User: The target is the phosphoenolpyruvate-dependent sugar phosphotransferase system, EIIA 2, from Aerococcus.

Target sequence: MENQIDAIVPQAMILLDEEVENRDAAIHHLVSQAKEANLVNDVKQMEEAVLAREAEVSTAVGYQVAIPHGKSEAVNRPFIGFLRLKDTMLWNDSDEVKLIFLIGVPESNVDNIHLRFIAQLSKNLLNENFRAFISKESSQDKLYEFFKEIDFSVNRD

Starting minibinder: MEFEFIPEEDADGDGQFVIFYADGSKEVIKLPPEYTEYFEEIEEDAKTPEDEKIALKVLMIMEALQQ

Here is the predicted structure of the unmutated complex.
């Protein structure tokens, strides 16, 4: 459906209660899913962009959240993927993470819908009830609809 | 580490954010004008050290991903 393709957080990119070995495996899982959803056209190239950025500055942002990201020719259109882990894992030497938002942006991006979503996401991350919601909600559909609501609220500007 | 917003009338051009590092260095980040209001709201809402970490990290992410 057109809305699923155009949504900044596609439903196929909402992965709940999964197990991965480490940070790089979590990033690989999300990028591989983005390839399956035709959001990424080259898994290795996208992973290299994300890991290069991670090496510059850790993307753990607090409250067990990480926001790995990359701007790459391997990205077909801007997207955000959400991965919730079954158990926390170490993201760097000192930060444990359970909630991962992967952000992909094309090199020749023509709008800033991802920036609007990131701004609204970060405001919501300051709210304890929101953090509980994304950590515990079992319904992929409810998460998808909520992320779509964030997208709509910032697009009106 | 902390940041502050410098509005357009006080900056040379668009409004900008400045990150102040503990070693006294600084980094200037410019966002598209249409998004300044949203980030100002995030800065205003950050009340704890962990909230400030989120705000700062998100500012760095947005700068890295803007077109």
């Amino acid at each position: 459906m057109e809305n699923q393709i155009d949504a900044i957080v596609p439903q196929a990119m909402i992965l709940l209660d999964e197990e991965v070995e480490n940070r790089d495996a979590a990033i690989h899982h999300l990028v591989s899913q983005a390839k399956e959803a035709n959001l990424v056209n080259d898994v290795k190239q996208m992973e290299e962009a994300v890991l290069a950025r991670e090496a510059e500055v850790s993307t753990a942002v607090g409250y067990q959240v990480a926001i790995p990201h990359g701007k790459s020719e391997a990205v077909n259109r801007p997207f955000i993927g959400f991965l919730r882990l079954k158990d926390t894992m170490l993201w760097n030497d000192s930060d444990e993470v359970k909630l991962i938002f992967l952000i992909g942006v094309p090199e020749s991006n023509v709008d800033n819908i991802h920036l609007r979503f990131i701004a609204q996401l970060s405001k919501n991350l300051l709210n304890e009830n929101f953090r509980a919601f994304i950590s515990k909600e079992s319904s992929q559909d409810k998460l998808y609809e909520f992320f779509k609501e964030i997208d709509f609220s910032v697009n009106r500007d | 580490m902390e940041f502050e917003f410098i509005p357009e009338e006080d900056a040379d051009g668009d409004g900008q954010f400045v990150i102040f590092y503990a070693d006294g260095s600084k980094e200037v980040i410019k966002l598209p004008p249409e998004y300044t209001e949203y980030f100002e709201e995030i800065e205003e809402d950050a009340k704890t050290p962990e909230d400030e970490k989120i705000a700062l990290k998100v500012l760095m992410i947005m700068e890295a991903l803007q077109q």

Reply: All structures and shifts in binding described here are computed predictions, with no measurement to confirm them.

User: What does D51V do in the binder's second helix?

Reply: D51V scores below the starting design, which remains the parent. The binder's Asp51 hydrogen-bonds to the target's Tyr63 and rests against its Leu126. Valine keeps the leucine contact but has no polar group for the hydrogen bond, a likely reason for the drop. The binder's Lys53 and Ile54 also lose touch with target Val61, and its Leu65 loses a backbone hydrogen bond to target His114.

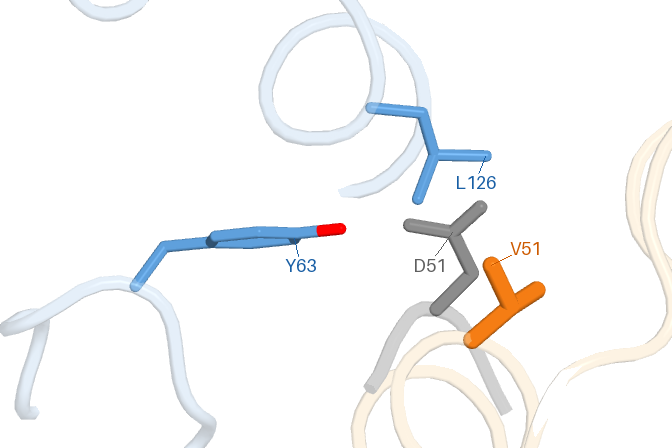
D51V, with the old side chain in gray, the new one in orange, and the target's Tyr63 and Leu126 in blue. Each close-up shows one of several predicted models, with close polar atoms joined by dashes; the discussion ignores those that don't recur across predictions.

User: What about E50L and A64L together, in the same helix?

Reply: The pair underperforms in silico and is set aside. Leucine at binder position 50 lies against target Tyr63, as glutamate does, while position 64 still only grazes target Arg53 and His69. The extra hydrophobic surface seems to find little to cover. Contacts elsewhere are both gained and lost, and this candidate cannot separate the effects of its mutations.

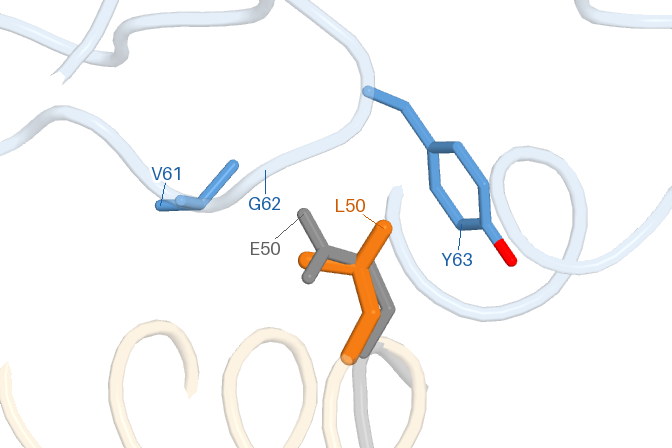
E50L beside the target's Val61, Gly62 and Tyr63.

User: And reversing that charge with E50R?

Reply: E50R comes out far behind in the prediction, so the parent stands. The binder's Glu50 lies against target Tyr63, but with arginine there is no reliable placement of the binder from which to read new contacts. A long, positive side chain may be poorly tolerated here.

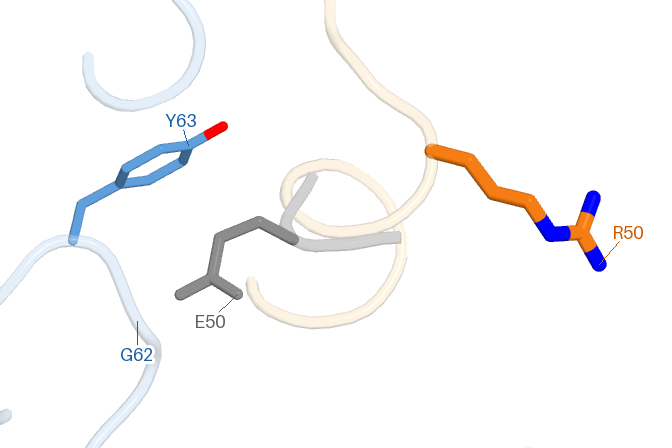
E50R laid onto the parent's pose, near the target's Gly62 and Tyr63.

User: How does E50M fare when combined with D51E?

Reply: This candidate is predicted to bind more weakly, and neither mutation is kept. The binder's Met50 reaches target Gly62 as well as Tyr63. Its Glu51 still touches target Leu126 but makes no hydrogen bond to Tyr63. D51V loses that bond too, which suggests that aspartate's reach matters as well as its charge, though the methionine may share responsibility.

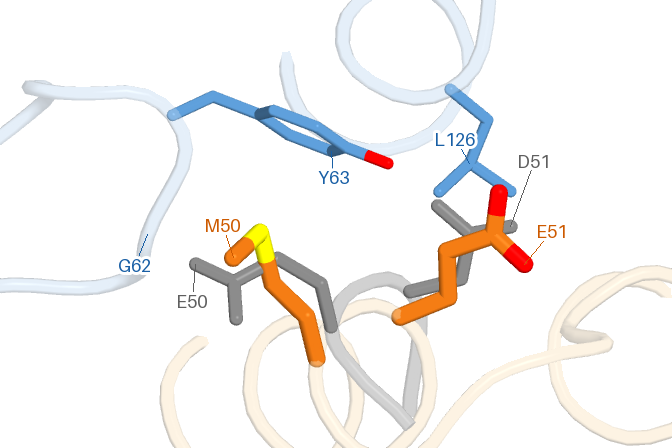
E50M and D51E with the target's Gly62, Tyr63 and Leu126.

User: What happens with F39Y, in the binder's first helix?

Reply: F39Y scores level with the parent and is not carried forward. Neither ring makes lasting contact with the target, so the added hydroxyl has no evident partner there. Elsewhere, binder Tyr38 gains a hydrogen bond to target Ser122 as binder Ile42 leaves it, and binder Met62 meets target Ala119.

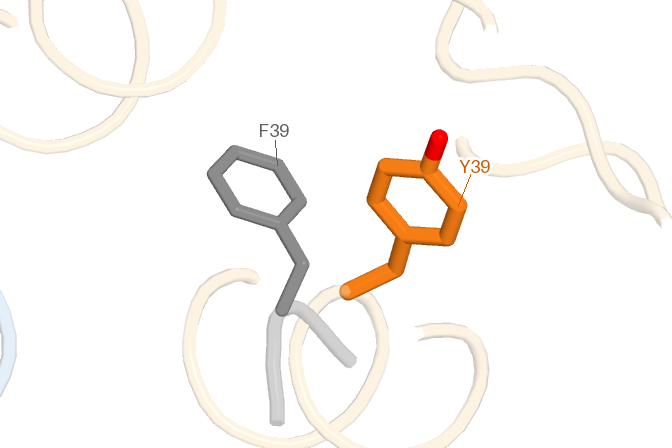
F39Y, with no target residue close enough to be drawn.

User: And Y38D, one position earlier?

Reply: Y38D is predicted to bind more tightly and becomes the parent. The binder's Tyr38 leans on target Ala119, whereas Asp38 lies against Arg116 in the same target helix and forms a salt bridge with it. Pairing opposite charges appears to be worth more than laying a large ring on a small alanine. Binder Met62 now touches Ala119, while binder Ile42 loses contact with target Ser122.

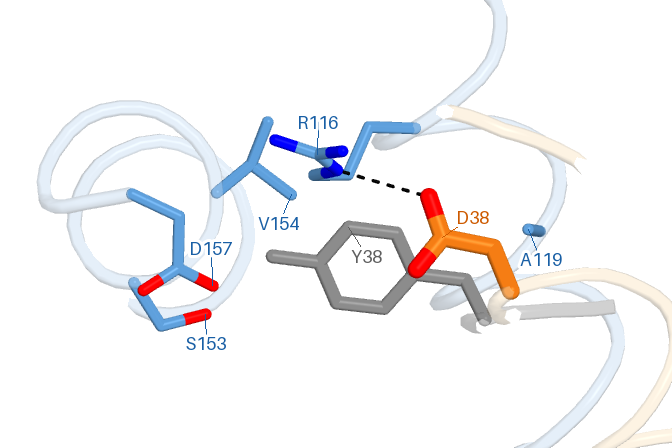
Y38D among the target's Arg116, Ala119, Ser153, Val154 and Asp157.

User: What if that aspartate becomes glutamine, D38Q?

Reply: By the model, D38Q is far less likely to bind, so the binder keeps Asp38. Glutamine is polar but neutral and cannot reproduce the salt bridge with target Arg116. That fits a role for the negative charge, but this candidate has no trustworthy bound arrangement to inspect. The lost charge may not be the whole story, since the binder does settle into place with neutral tyrosine here.

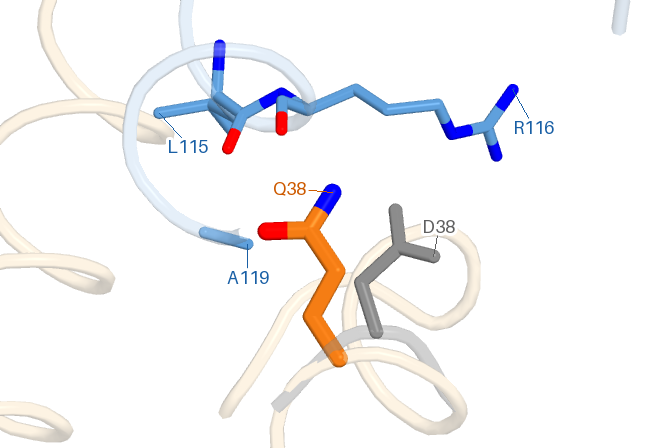
D38Q laid onto the parent's pose, near the target's Leu115, Arg116 and Ala119.

User: How does I54F do, in the second helix?

Reply: I54F outperforms the parent in silico and is carried forward with Y38D. The binder's Ile54 sits among target Val61, Tyr63 and Leu126. Phenylalanine keeps those neighbors and also reaches Ser122 and Leu125, probably filling this largely hydrophobic patch between a target loop and helix more completely. The gain comes despite losses nearby, including binder Lys53's salt bridge to target Asp95 and binder Thr48's hydrogen bond to Tyr63.

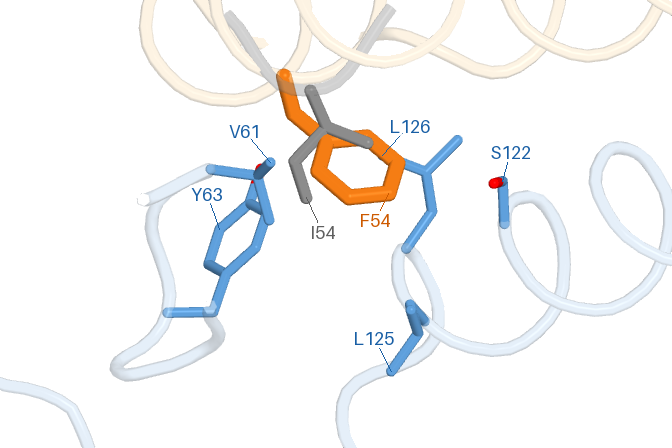
I54F with the target's Val61, Tyr63, Ser122, Leu125 and Leu126.

User: What about F5I together with E37R?

Reply: The pair comes out ahead in the prediction, making this candidate the parent. Position 5 is in the binder's first strand and position 37 in its first helix, and neither holds a stable contact with the target before or after. The contacts do not explain the gain, and neither mutation can be credited alone.

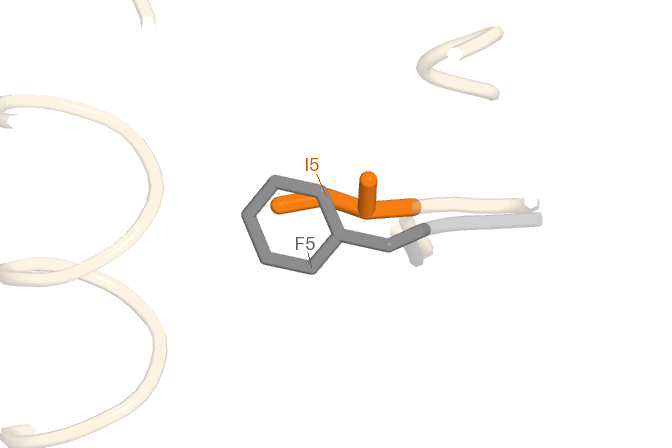
F5I, with no target residue near enough to be shown.

User: What does E41Q do in the first helix?

Reply: E41Q is predicted to bind about as tightly as the parent, which stays in place. The binder's Glu41 both touches target Lys123 and forms a salt bridge with it, while glutamine keeps only the touch. This charge pair apparently adds little, so a salt bridge in a structure is not proof of an important interaction.

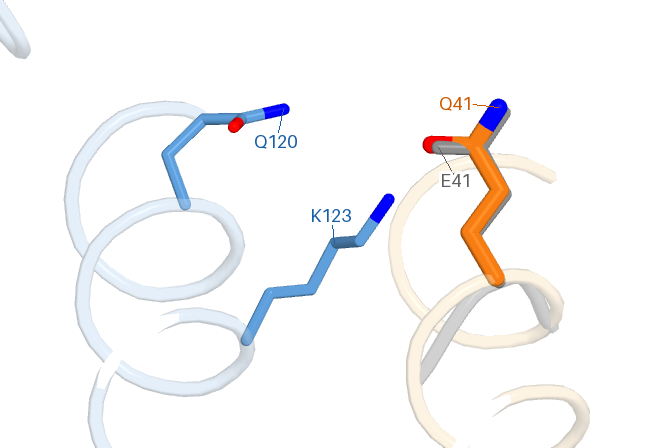
E41Q beside the target's Gln120 and Lys123.

User: How does E50R behave on the current parent?

Reply: E50R again scores far below its parent and is dropped. Where binder Glu50 rests on target Tyr63, the arginine version yields no dependable complex. The same result on different parents suggests a problem with arginine at this position, though no contact reveals the cause.

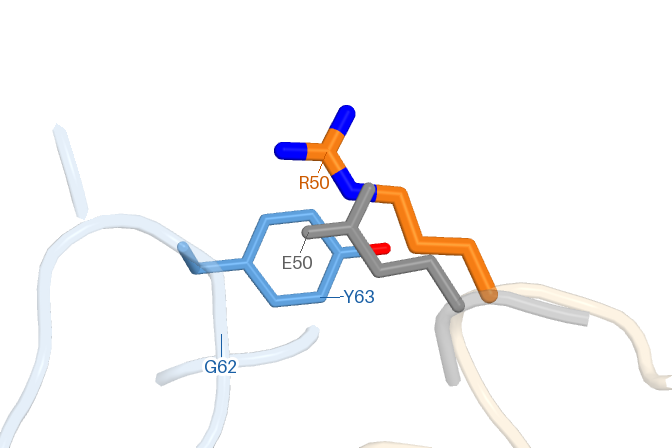
E50R with the target's Gly62 and Tyr63.

User: And A64S, near the end of the second helix?

Reply: A64S underperforms in silico, so alanine stays. The binder's Ala64 only brushes target Arg53, His69 and Lys71, whereas serine hydrogen-bonds to Arg53 and His69. However, hydrogen bonds vanish between binder Met60's backbone and target Arg53, binder Lys57 and target Ser58's backbone, and binder Tyr35 and target Ile113's backbone. The new bonds may not repay those losses and the cost of taking a hydroxyl out of water.

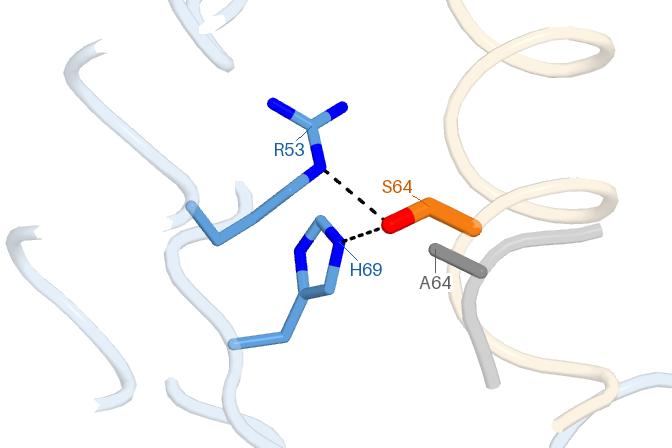
A64S next to the target's Arg53 and His69.

User: What comes of I42L, in the first helix?

Reply: I42L comes out roughly even in the prediction, leaving the parent unchanged. The binder's Ile42 contacts target Ala119 and Lys123, while leucine contacts Ser122, Lys123 and Leu126. Binder Tyr35 also loses its hydrogen bond to target Asn112's backbone. These equally sized hydrophobic side chains seem to cover the target helix about equally well.

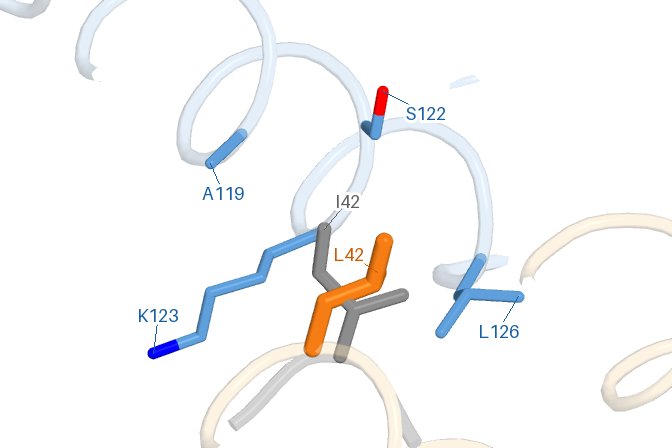
I42L with the target's Ala119, Ser122, Lys123 and Leu126.

User: How about I61Q, in the second helix?

Reply: I61Q is less likely to bind, by the model, and is not kept. The binder's Ile61 nestles against target Ile67 and His69. Glutamine touches target Thr59 and Ile67 and hydrogen-bonds to Arg53, His69 and the Ser58 backbone. Yet the binder's Tyr35, Lys57 and Met60 lose the same bonds as with A64S. The new polar group may be competing for partners that the binder already engages.

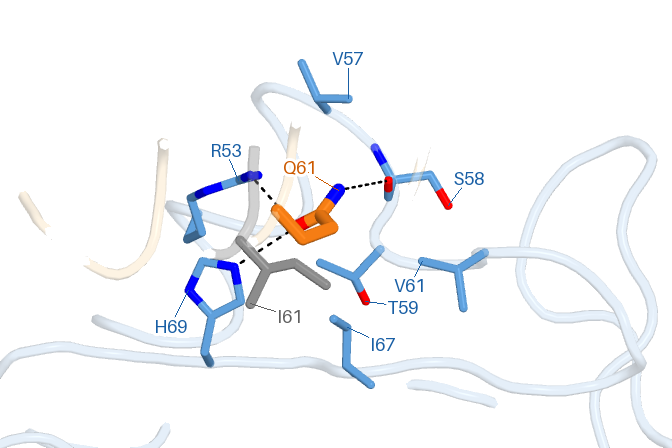
I61Q among target residues including Arg53, Ser58, Thr59, Ile67 and His69.

User: What does E34D do, in the loop before the first helix?

Reply: E34D scores about the same as the parent, which keeps its glutamate. Either residue hydrogen-bonds to target Arg116 through its own backbone, which is probably why shortening the side chain matters little.

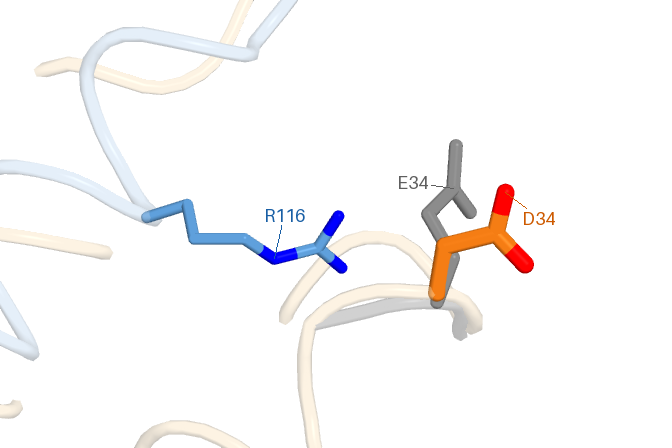
E34D beside the target's Arg116.

User: And Y35W combined with I61H?

Reply: This candidate is predicted to bind far more weakly, and the parent stands. In the binder's loop, Tyr35 hydrogen-bonds to the backbones of target Asn112 and Ile113. Tryptophan still lies against target Asn112, Leu115 and Arg116, but loses those bonds and the Ile113 contact. Binder His61 keeps isoleucine's contact with target Ile67, adds Val57 and Thr59, and hydrogen-bonds to His69 and the Ser58 backbone.

The binder's Pro32 also leaves target Leu115, and its Glu34 and Asp38 lose contacts with target Arg116. A bulkier ring may disturb the loop, and a polar residue at 61 may again be unfavorable, but their shares cannot be separated.

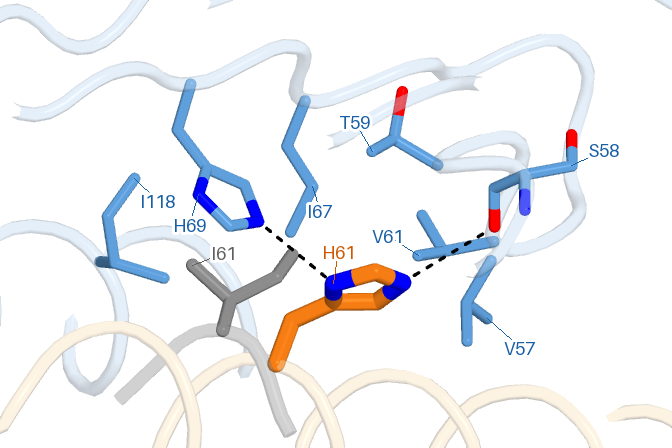
I61H among target residues including Val57, Ser58, Thr59, Ile67 and His69.

User: Which design is best overall?

Reply: The design carrying F5I, E37R, Y38D and I54F, which scores far above the start and has a confidently predicted interface.

Its sequence: MEFEIIPEEDADGDGQFVIFYADGSKEVIKLPPEYTRDFEEIEEDAKTPEDEKFALKVLMIMEALQQ

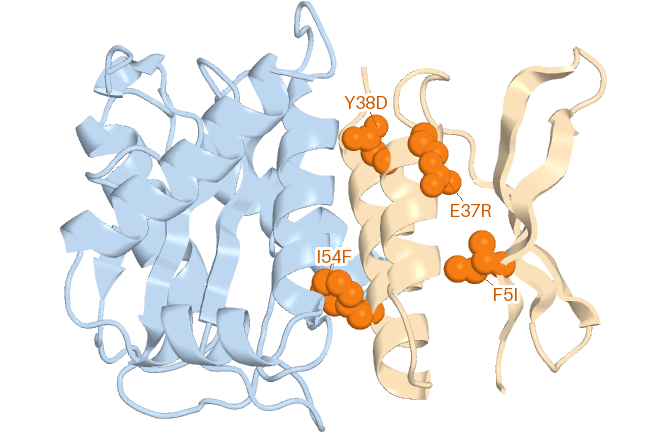
The whole final complex, with the target in pale blue, the binder in pale orange, and the F5I, E37R, Y38D and I54F side chains as orange spheres.

User: What does this target want from a binder?

Reply: The predictions favor aspartate at binder position 38, paired with target Arg116, and a large hydrophobic ring, phenylalanine, at 54 against target Val61, Tyr63, Leu125 and Leu126. Each is supported by a single mutation. The binder's Ile5 and Arg37 are favored as a pair, for no reason visible at the interface.

They also favor keeping the binder's Glu50 and Asp51 beside target Tyr63, hydrophobic isoleucine at 61 against target Ile67 and His69, and small alanine at 64. Binder Tyr35, with its hydrogen bonds to the target backbone, looks worth keeping, although it is never changed alone. Binder positions 34, 39, 41 and 42 accept conservative changes with little predicted effect.

The changes to avoid, by the model, are above all arginine at 50, glutamine at 38, and tryptophan at 35 combined with histidine at 61. The predictions also disfavor giving up Asp51's hydrogen bond, or adding polar groups at 61 and 64, where new hydrogen bonds come with the loss of existing ones.